User: A lysine sits one residue from the end of my target, an alpha/beta hydrolase fold-3 domain-containing protein from cotton (Gossypium), and a 91-residue minibinder is designed against a site that includes it.

Target: MNLVGIILTHPYFWGREPVGDEVKNPAVRAEIERIWRLASPTTSGSDDPLINPMDDQSFGRFLACKRVLICVAENDILKYRGWYYSEKLKNSGWDGEVEVMEAEGEEHVFHLSKPCCSNAVAKLKKVAEFMNQGKA

Starting binder: MLSKLLLLLYSFVVVIVDADDDDDDVLDFIFGVGPVVRDIFSFSDDDGRKFFVGGMDEEMVLKEVLRQIKALNQNSPKIKRRKKFPFFRRR

A model of the two together, with the target as the first chain:
């Protein structure tokens, strides 16, 4: 398999145990789980592997690509899971490179509501550069 | 527009594959390591590199694919729907 890389843009991951400053926001944590259960009524909850792949003991170790880009927003509680994904990859024995791009001052999926702001333009440029990297 | 609560599900994933990979292997990869997605589209650039873009909403995924194509200043590529899934996909 000739995977070059993967881009995760504001990825909707979660988990039952808080990471980072999630512990300061219990009402928001409850709301994120509520939304997940509405979207997947048969889920086992916030530790379902579908939404929390990072707690699998083998996570990242056999990832088939060499480059990962994760785009998150500073004022988005989901950013802690994006950073957590990055840290789990770095600590998994995976031989690739992962980068997190955190947009300062922005909220979840800000590029949809503010597509022309400087942070959205910079994100698009980063994504385009990532998509073209490694070409002959 | 969707409520702010529904926007929490509007993440997307781009998987970048050099030419000649098996599409089924790419789909297995997406579902093993990426966020849950409802729809996956693909396109190729002029150099034969394939891109698989997945998201939770058909319109959002397509708009994002088109926006990225315009940013790359490429001709309009052939865009194919690879999979349409129930609200959430399991392998």
């Amino acid at each position: 398999m000739n995977l070059v890389g993967i881009i995760l843009t504001h990825p909707y991951f979660w988990g039952r145990e808080p990471v980072g400053d999630e512990v300061k926001n219990p009402a928001v944590r409850a709301e994120i789980e509520r939304i997940w259960r509405l979207a997947s009524p048969t889920t086992s909850g916030s530790d379902d592997p579908l939404i929390n792949p990072m707690d699998d003991q083998s996570f990242g170790r056999f990832l088939a690509c060499k480059r990962v880009l994760i785009c998150v927003a500073e004022n988005d509680i989901l950013k802690y899971r994006g950073w957590y994904y990055s840290e789990k990859l770095k600590n998994s024995g995976w031989d690739g490179e992962v980068e997190v791009m955190e947009a300062e001052g922005e909220e979840h999926v800000f590029h949809l509501s503010k597509p022309c702001c400087s942070n959205a333009v910079a994100k698009l440029k980063k994504v385009a550069e990532f998509m073209n990297q490694g070409k002959a | 527009m969707l409520s702010k609560l529904l926007l929490l599900l509007y993440s997307f994933v781009v998987v970048i594959v050099d030419a000649d990979d098996d599409d089924d292997d790419v789909l297995d990869f997406i579902f093993g390591v990426g966020p849950v997605v409802r729809d996956i589209f693909s396109f190729s650039d002029d150099d034969g590199r394939k891109f698989f873009v997945g998201g939770m909403d058909e319109e959002m995924v397509l708009k994002e694919v088109l926006r990225q194509i315009k940013a790359l200043n490429q001709n309009s590529p052939k865009i194919k729907r690879r999979k349409k899934f129930p609200f959430f996909r399991r392998r």

Expert: Every structure and binding outcome here comes from computation, with nothing measured. Each trial edits the best binder so far, called the reference, and is compared with it.

User: Binder Arg49 lies against target Val4 and Lys135 and hydrogen-bonds to the backbone of Met131 and Gln133. Does Arg49→Asn compromise recognition?

Expert: Yes, predicted recognition suffers. The variant has no reliable placement on the target. Asparagine can donate hydrogen bonds but is probably too short to reach those backbone groups.

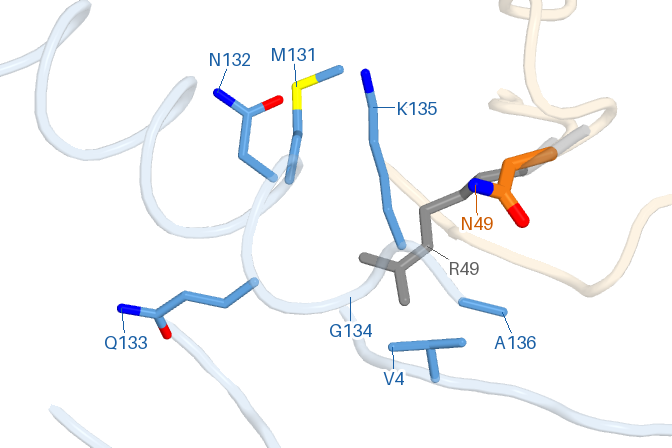
Arg49→Asn near target Val4, Met131, Gln133 and Lys135, with the old side chain gray, the new orange and target residues blue. Only one of the repeated predictions is pictured each time, with dashes for its possible hydrogen bonds; the discussion ignores those that don't recur across predictions.

User: Binder Phe12 pairs its backbone with target Thr9 and rests against it. Sort Phe12→Lys: stronger, weaker or unchanged?

Expert: Weaker, as modelled. The binding mode becomes uncertain. A charged, flexible side chain may fit poorly where the binder's strand meets the target's.

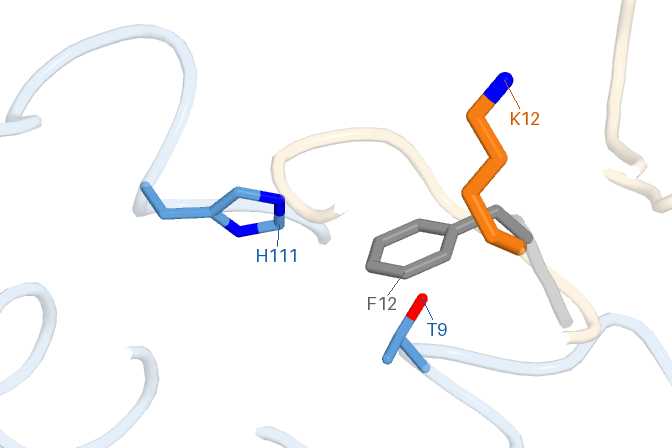
Phe12→Lys beside target Thr9 and His111.

User: Binder Leu7 makes a backbone hydrogen bond to target His108. What happens to binding with Leu7→Val?

Expert: It likely stays put. Valine only grazes target His108 and Val109, which suggests that leucine's side chain contributes little.

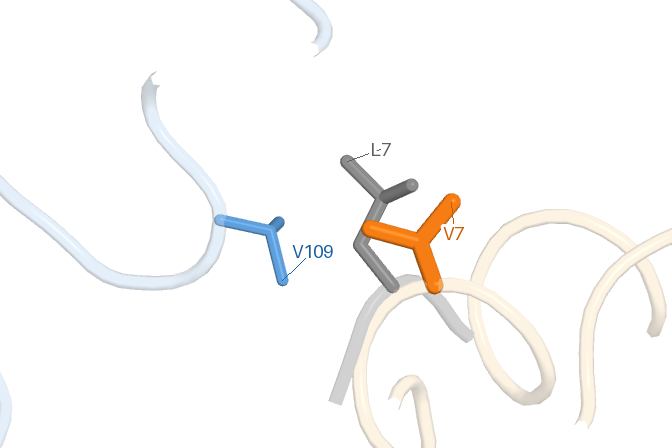
Leu7→Val beside target Val109.

User: Binder Asp47, in a loop, forms a salt bridge with target Lys135. After Asp47→Pro, does the binder attach better?

Expert: No, it is predicted to attach far less well. No dependable complex emerges. Proline removes the negative charge and constrains the backbone, and either could be responsible.

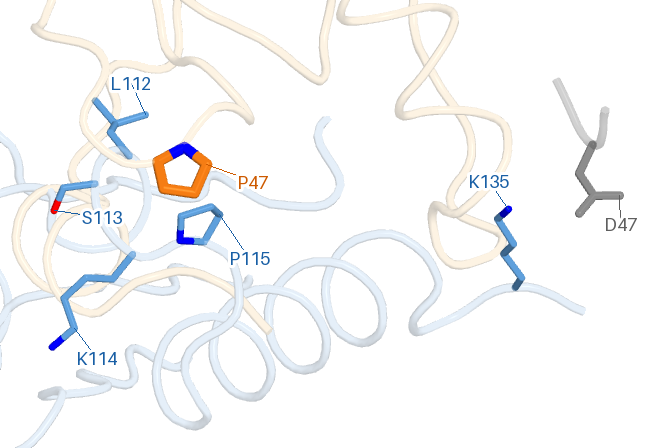
Asp47→Pro, laid onto the earlier design's pose, with target Leu112, Pro115 and Lys135.

User: Binder Leu6, in the first helix, has no consistent target contact. Judge Leu6→Tyr: does binding drop?

Expert: No, predicted binding climbs sharply, and this becomes the reference. Tyrosine makes no lasting contact either. Elsewhere, binder Phe12 gains contact with target Leu112, binder Ile16 with target Gly5, and binder Glu64 forms a salt bridge with target Lys123. The effect may be indirect, as the edited residue's contacts don't explain it.

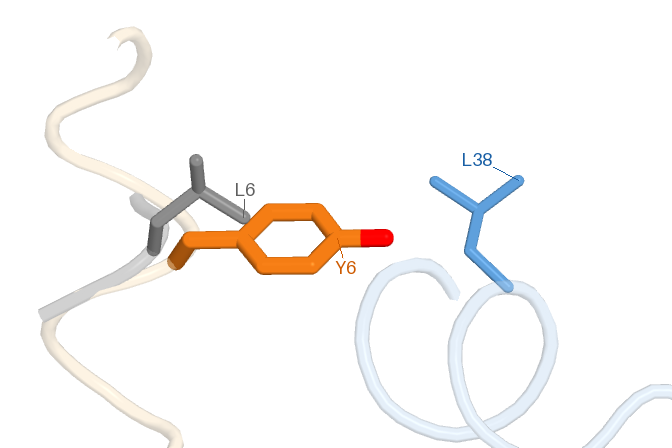
Leu6→Tyr with target Leu38.

User: Binder Asp45 also forms a salt bridge with target Lys135. Does Asp45→Tyr compromise recognition?

Expert: Yes, severely, in the prediction. Tyrosine just brushes target Met131, and the binder shifts, trading contacts along its first strand. Losing the charge pair plausibly loosens this end of the interface, though the ring's bulk may also matter.

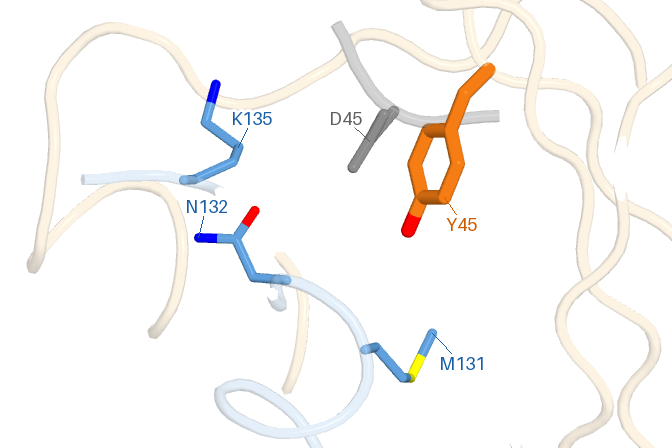
Asp45→Tyr near target Met131, Asn132 and Lys135.

User: In the reference, binder Phe12 touches target Thr9, His111 and Leu112. Is Phe12→His stronger, weaker or unchanged?

Expert: Much weaker, by prediction. Histidine keeps its Thr9 contacts and hydrogen-bonds to target His111, but no longer packs against His111 or Leu112. Binder Glu64 also loses its salt bridge. Together with the lysine result, this suggests that polar side chains suit the position poorly, even with a new hydrogen bond.

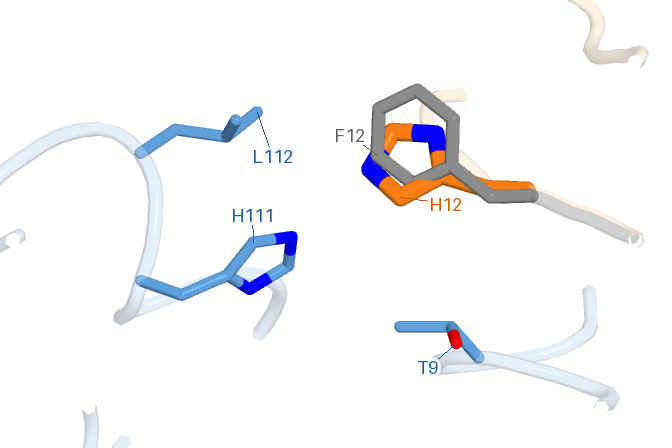
Phe12→His with target Thr9, His111 and Leu112.

User: Binder Arg49 still reaches target Val4, Met131, Gln133 and Lys135. What happens to binding with Arg49→Tyr?

Expert: It likely falls steeply. The variant finds no convincing position. Since both a small amide and a large ring lose ground, the site probably needs arginine's flexible reach and its hydrogen-bond donors.

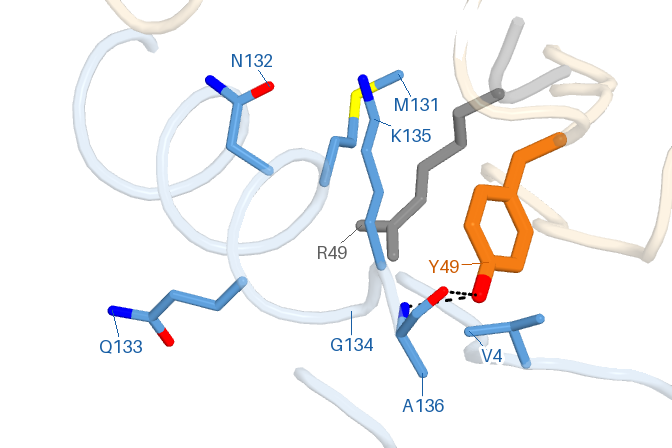
Arg49→Tyr near target Val4, Met131, Gln133 and Lys135.

User: Binder Ile16 pairs its backbone with target Val4 and Gly5, and nestles against both, plus Phe130 and Met131. Does the binder attach better after Ile16→Val?

Expert: No, modelled attachment is far poorer. Valine keeps the backbone pairing but stops packing against Gly5. Binder Phe12 loses target Leu112 and binder Glu64 its salt bridge, although other contacts appear. Isoleucine's extra carbon may fill space that keeps the binder seated.

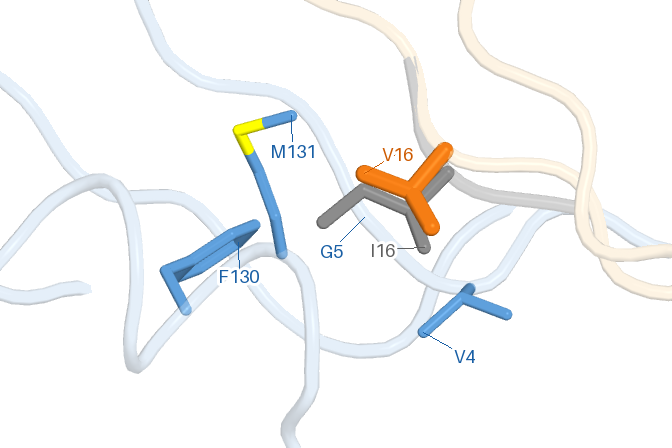
Ile16→Val among target Val4, Gly5, Phe130 and Met131.

User: Binder Val17 only skims target Met1 through Val4. Judge Val17→Trp: does binding drop?

Expert: Yes, a large drop is predicted. The complex is no longer well defined. Tryptophan may be too bulky beside the paired strands, so light contact need not mean spare room.

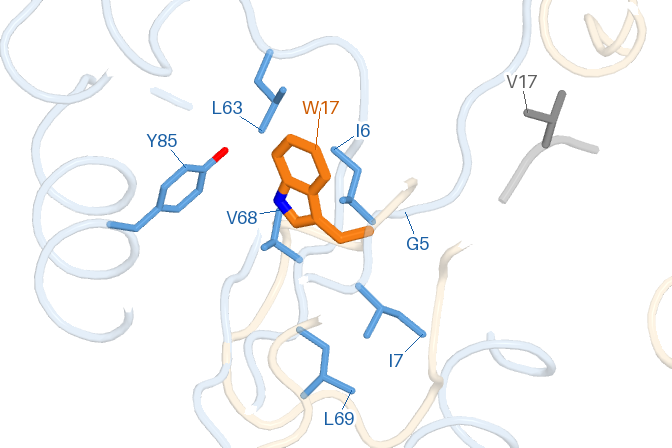
Val17→Trp, laid onto the earlier design's pose, with target Gly5, Ile6, Ile7, Leu63 and Tyr85.

User: Binder Phe51 rests on target Met131. Does Phe51→Leu compromise recognition?

Expert: Yes, predicted recognition is badly compromised. The binder's location becomes unclear. Aromatic rings pack well against methionine, and leucine, though hydrophobic, probably cannot supply the same broad face.

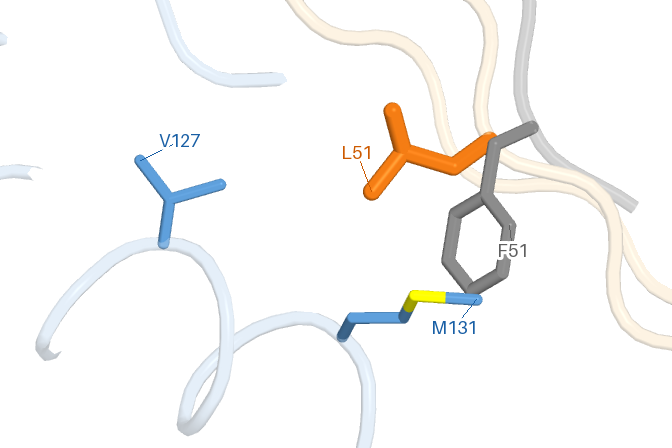
Phe51→Leu beside target Val127 and Met131.

User: Binder Phe12 still pairs with target Thr9 and contacts His111 and Leu112. Where does Phe12→Val belong: stronger, weaker or unchanged?

Expert: Stronger, as computed, so it joins Tyr6 in the reference. Valine keeps only the backbone pairing with Thr9, so added contact is not the explanation. Unlike lysine and histidine, it is nonpolar, and its beta-branched shape favors strands, which may steady the pairing.

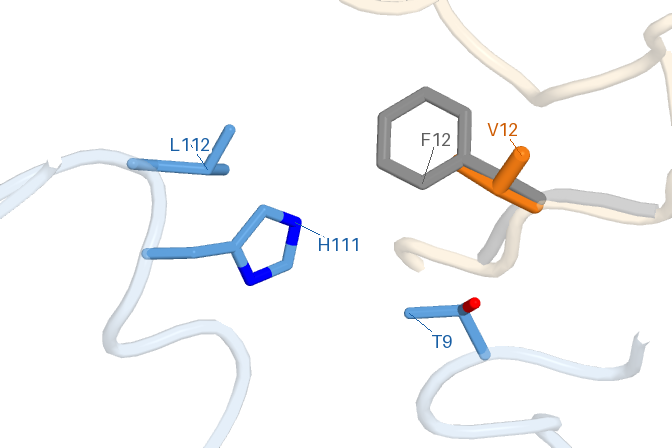
Phe12→Val with target Thr9, His111 and Leu112.

User: Binder Arg67, in the third helix, leans on target Leu124. What happens to binding with Arg67→Met?

Expert: It likely stays about level, so arginine remains. Methionine also lies against Leu124, while a few hydrogen bonds change elsewhere. This contact seems to need a long nonpolar stretch, which both residues offer, more than a charge.

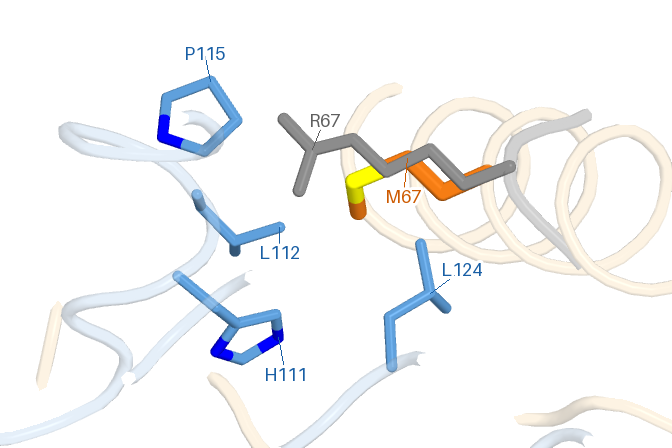
Arg67→Met with target His111, Leu112, Pro115 and Leu124.

User: Binder Phe29 sits against target Leu3, Ile6 and Leu63. Does Phe29→His make the binder attach better?

Expert: No, it is expected to attach about as before, and phenylalanine stays. Histidine keeps target Leu3 and Leu63, loses Ile6, and picks up Met1 and Ala64. This patch apparently accepts either ring.

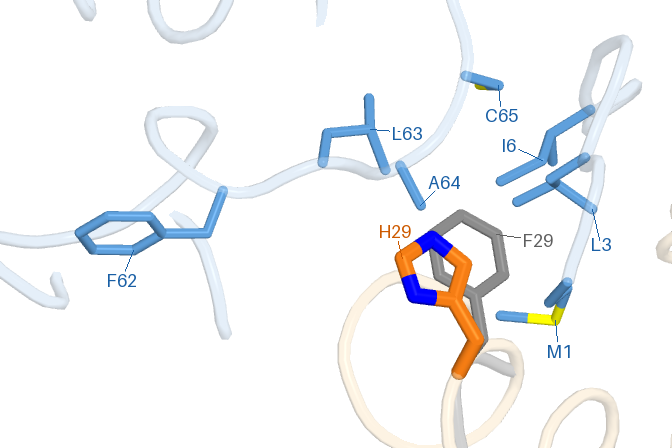
Phe29→His among target Met1, Leu3, Ile6, Leu63 and Ala64.

User: Binder Asp21 touches target Met1 and hydrogen-bonds to the backbone of Asn2. Judge Asp21→Tyr: does binding drop?

Expert: No, predicted binding holds steady, and the reference is unchanged. Tyrosine keeps a hydrogen bond to Asn2 and packs on target Leu3 instead. Binder Asp18 loses its pairing with Asn2, while binder Phe87 gains target Trp36 and Ser40. Gains and losses may cancel.

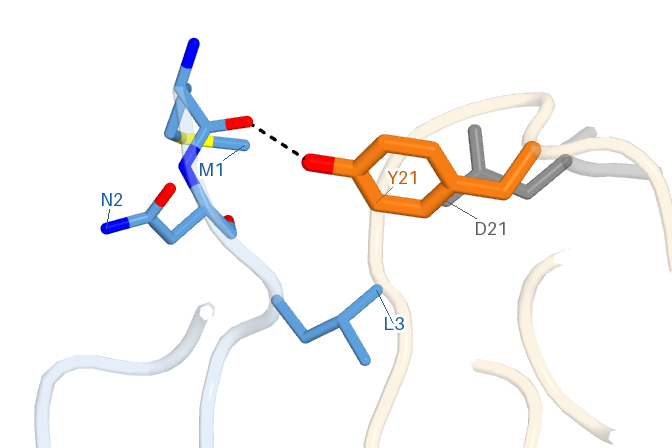
Asp21→Tyr beside target Met1, Asn2 and Leu3.

User: Binder Leu9 is tucked against target Tyr12 and Ile35. Does Leu9→Glu compromise recognition?

Expert: Yes, heavily, according to the model. No trustworthy arrangement of the two chains remains. Glutamate would bring a charge against an aromatic and aliphatic patch, where shedding its water is probably costly.

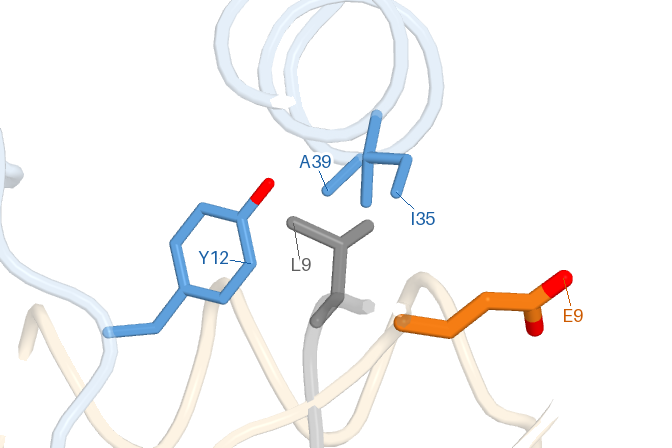
Leu9→Glu near target Tyr12, Ile35 and Ala39.

User: Binder Gly32, in the second helix, has only marginal contact with target Pro53. Sort Gly32→Arg: stronger, weaker or unchanged?

Expert: Stronger, in the prediction, and it becomes the reference. Arginine lies against target Phe62, while binder Val13 gains target Ile6 and binder Val33 gains target Phe59. Arginine can stack on aromatic rings and favors helices more than glycine does, so both effects may help.

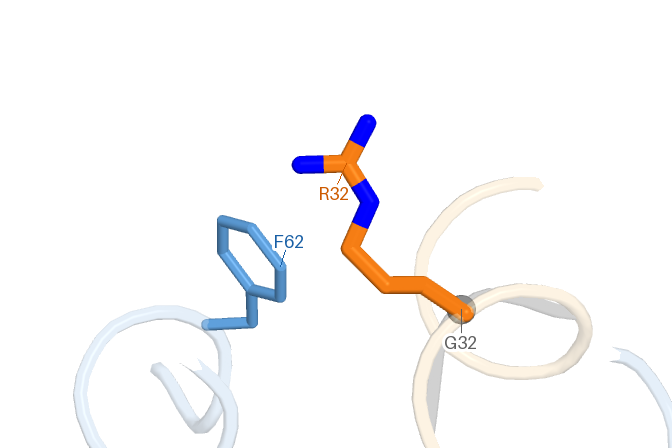
Gly32→Arg beside target Phe62.

User: Which design comes out best overall?

Expert: The one carrying Leu6→Tyr + Phe12→Val + Gly32→Arg. It is predicted to bind far better than the start, with a confidently modelled interface.

Final binder: MLSKLYLLLYSVVVVIVDADDDDDDVLDFIFRVGPVVRDIFSFSDDDGRKFFVGGMDEEMVLKEVLRQIKALNQNSPKIKRRKKFPFFRRR

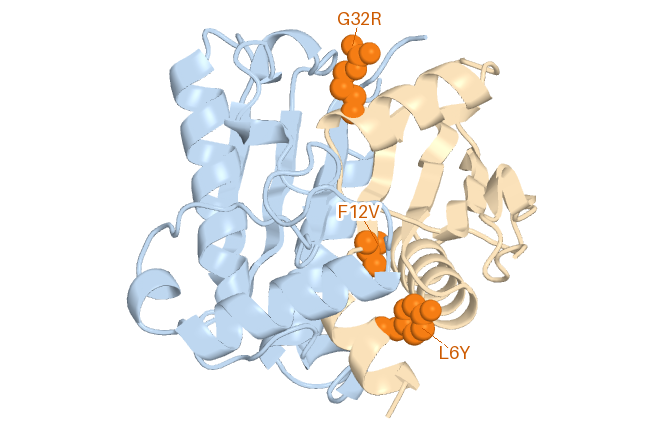
The final complex, target pale blue and binder pale orange, with side chains that differ from the start as orange spheres.

User: What does this target want from a binder?

Expert: The predictions favor a binder strand paired with the target's, through binder Val12, Val14 and Ile16 opposite target Thr9, Ile7, Gly5 and Val4. Position 12 does best with compact, nonpolar valine, position 16 with isoleucine's full length, and position 17 with valine over tryptophan.

At the target's tail, they favor binder Asp45 and Asp47 beside Lys135, Arg49 reaching the backbone of Met131 and Gln133, and aromatic Phe51 on Met131. Elsewhere, they favor hydrophobic binder Leu9 against target Tyr12 and Ile35, Arg32 against target Phe62, and tyrosine at binder position 6, for reasons that remain unclear. Binder positions 7, 21, 29 and 67 tolerate the replacements tried.

The changes to avoid, by these predictions, are polar residues at binder position 12, a negative charge at 9, bulk at 17, smaller side chains at 16 or 51, and the loss of Arg49 or either acid beside target Lys135.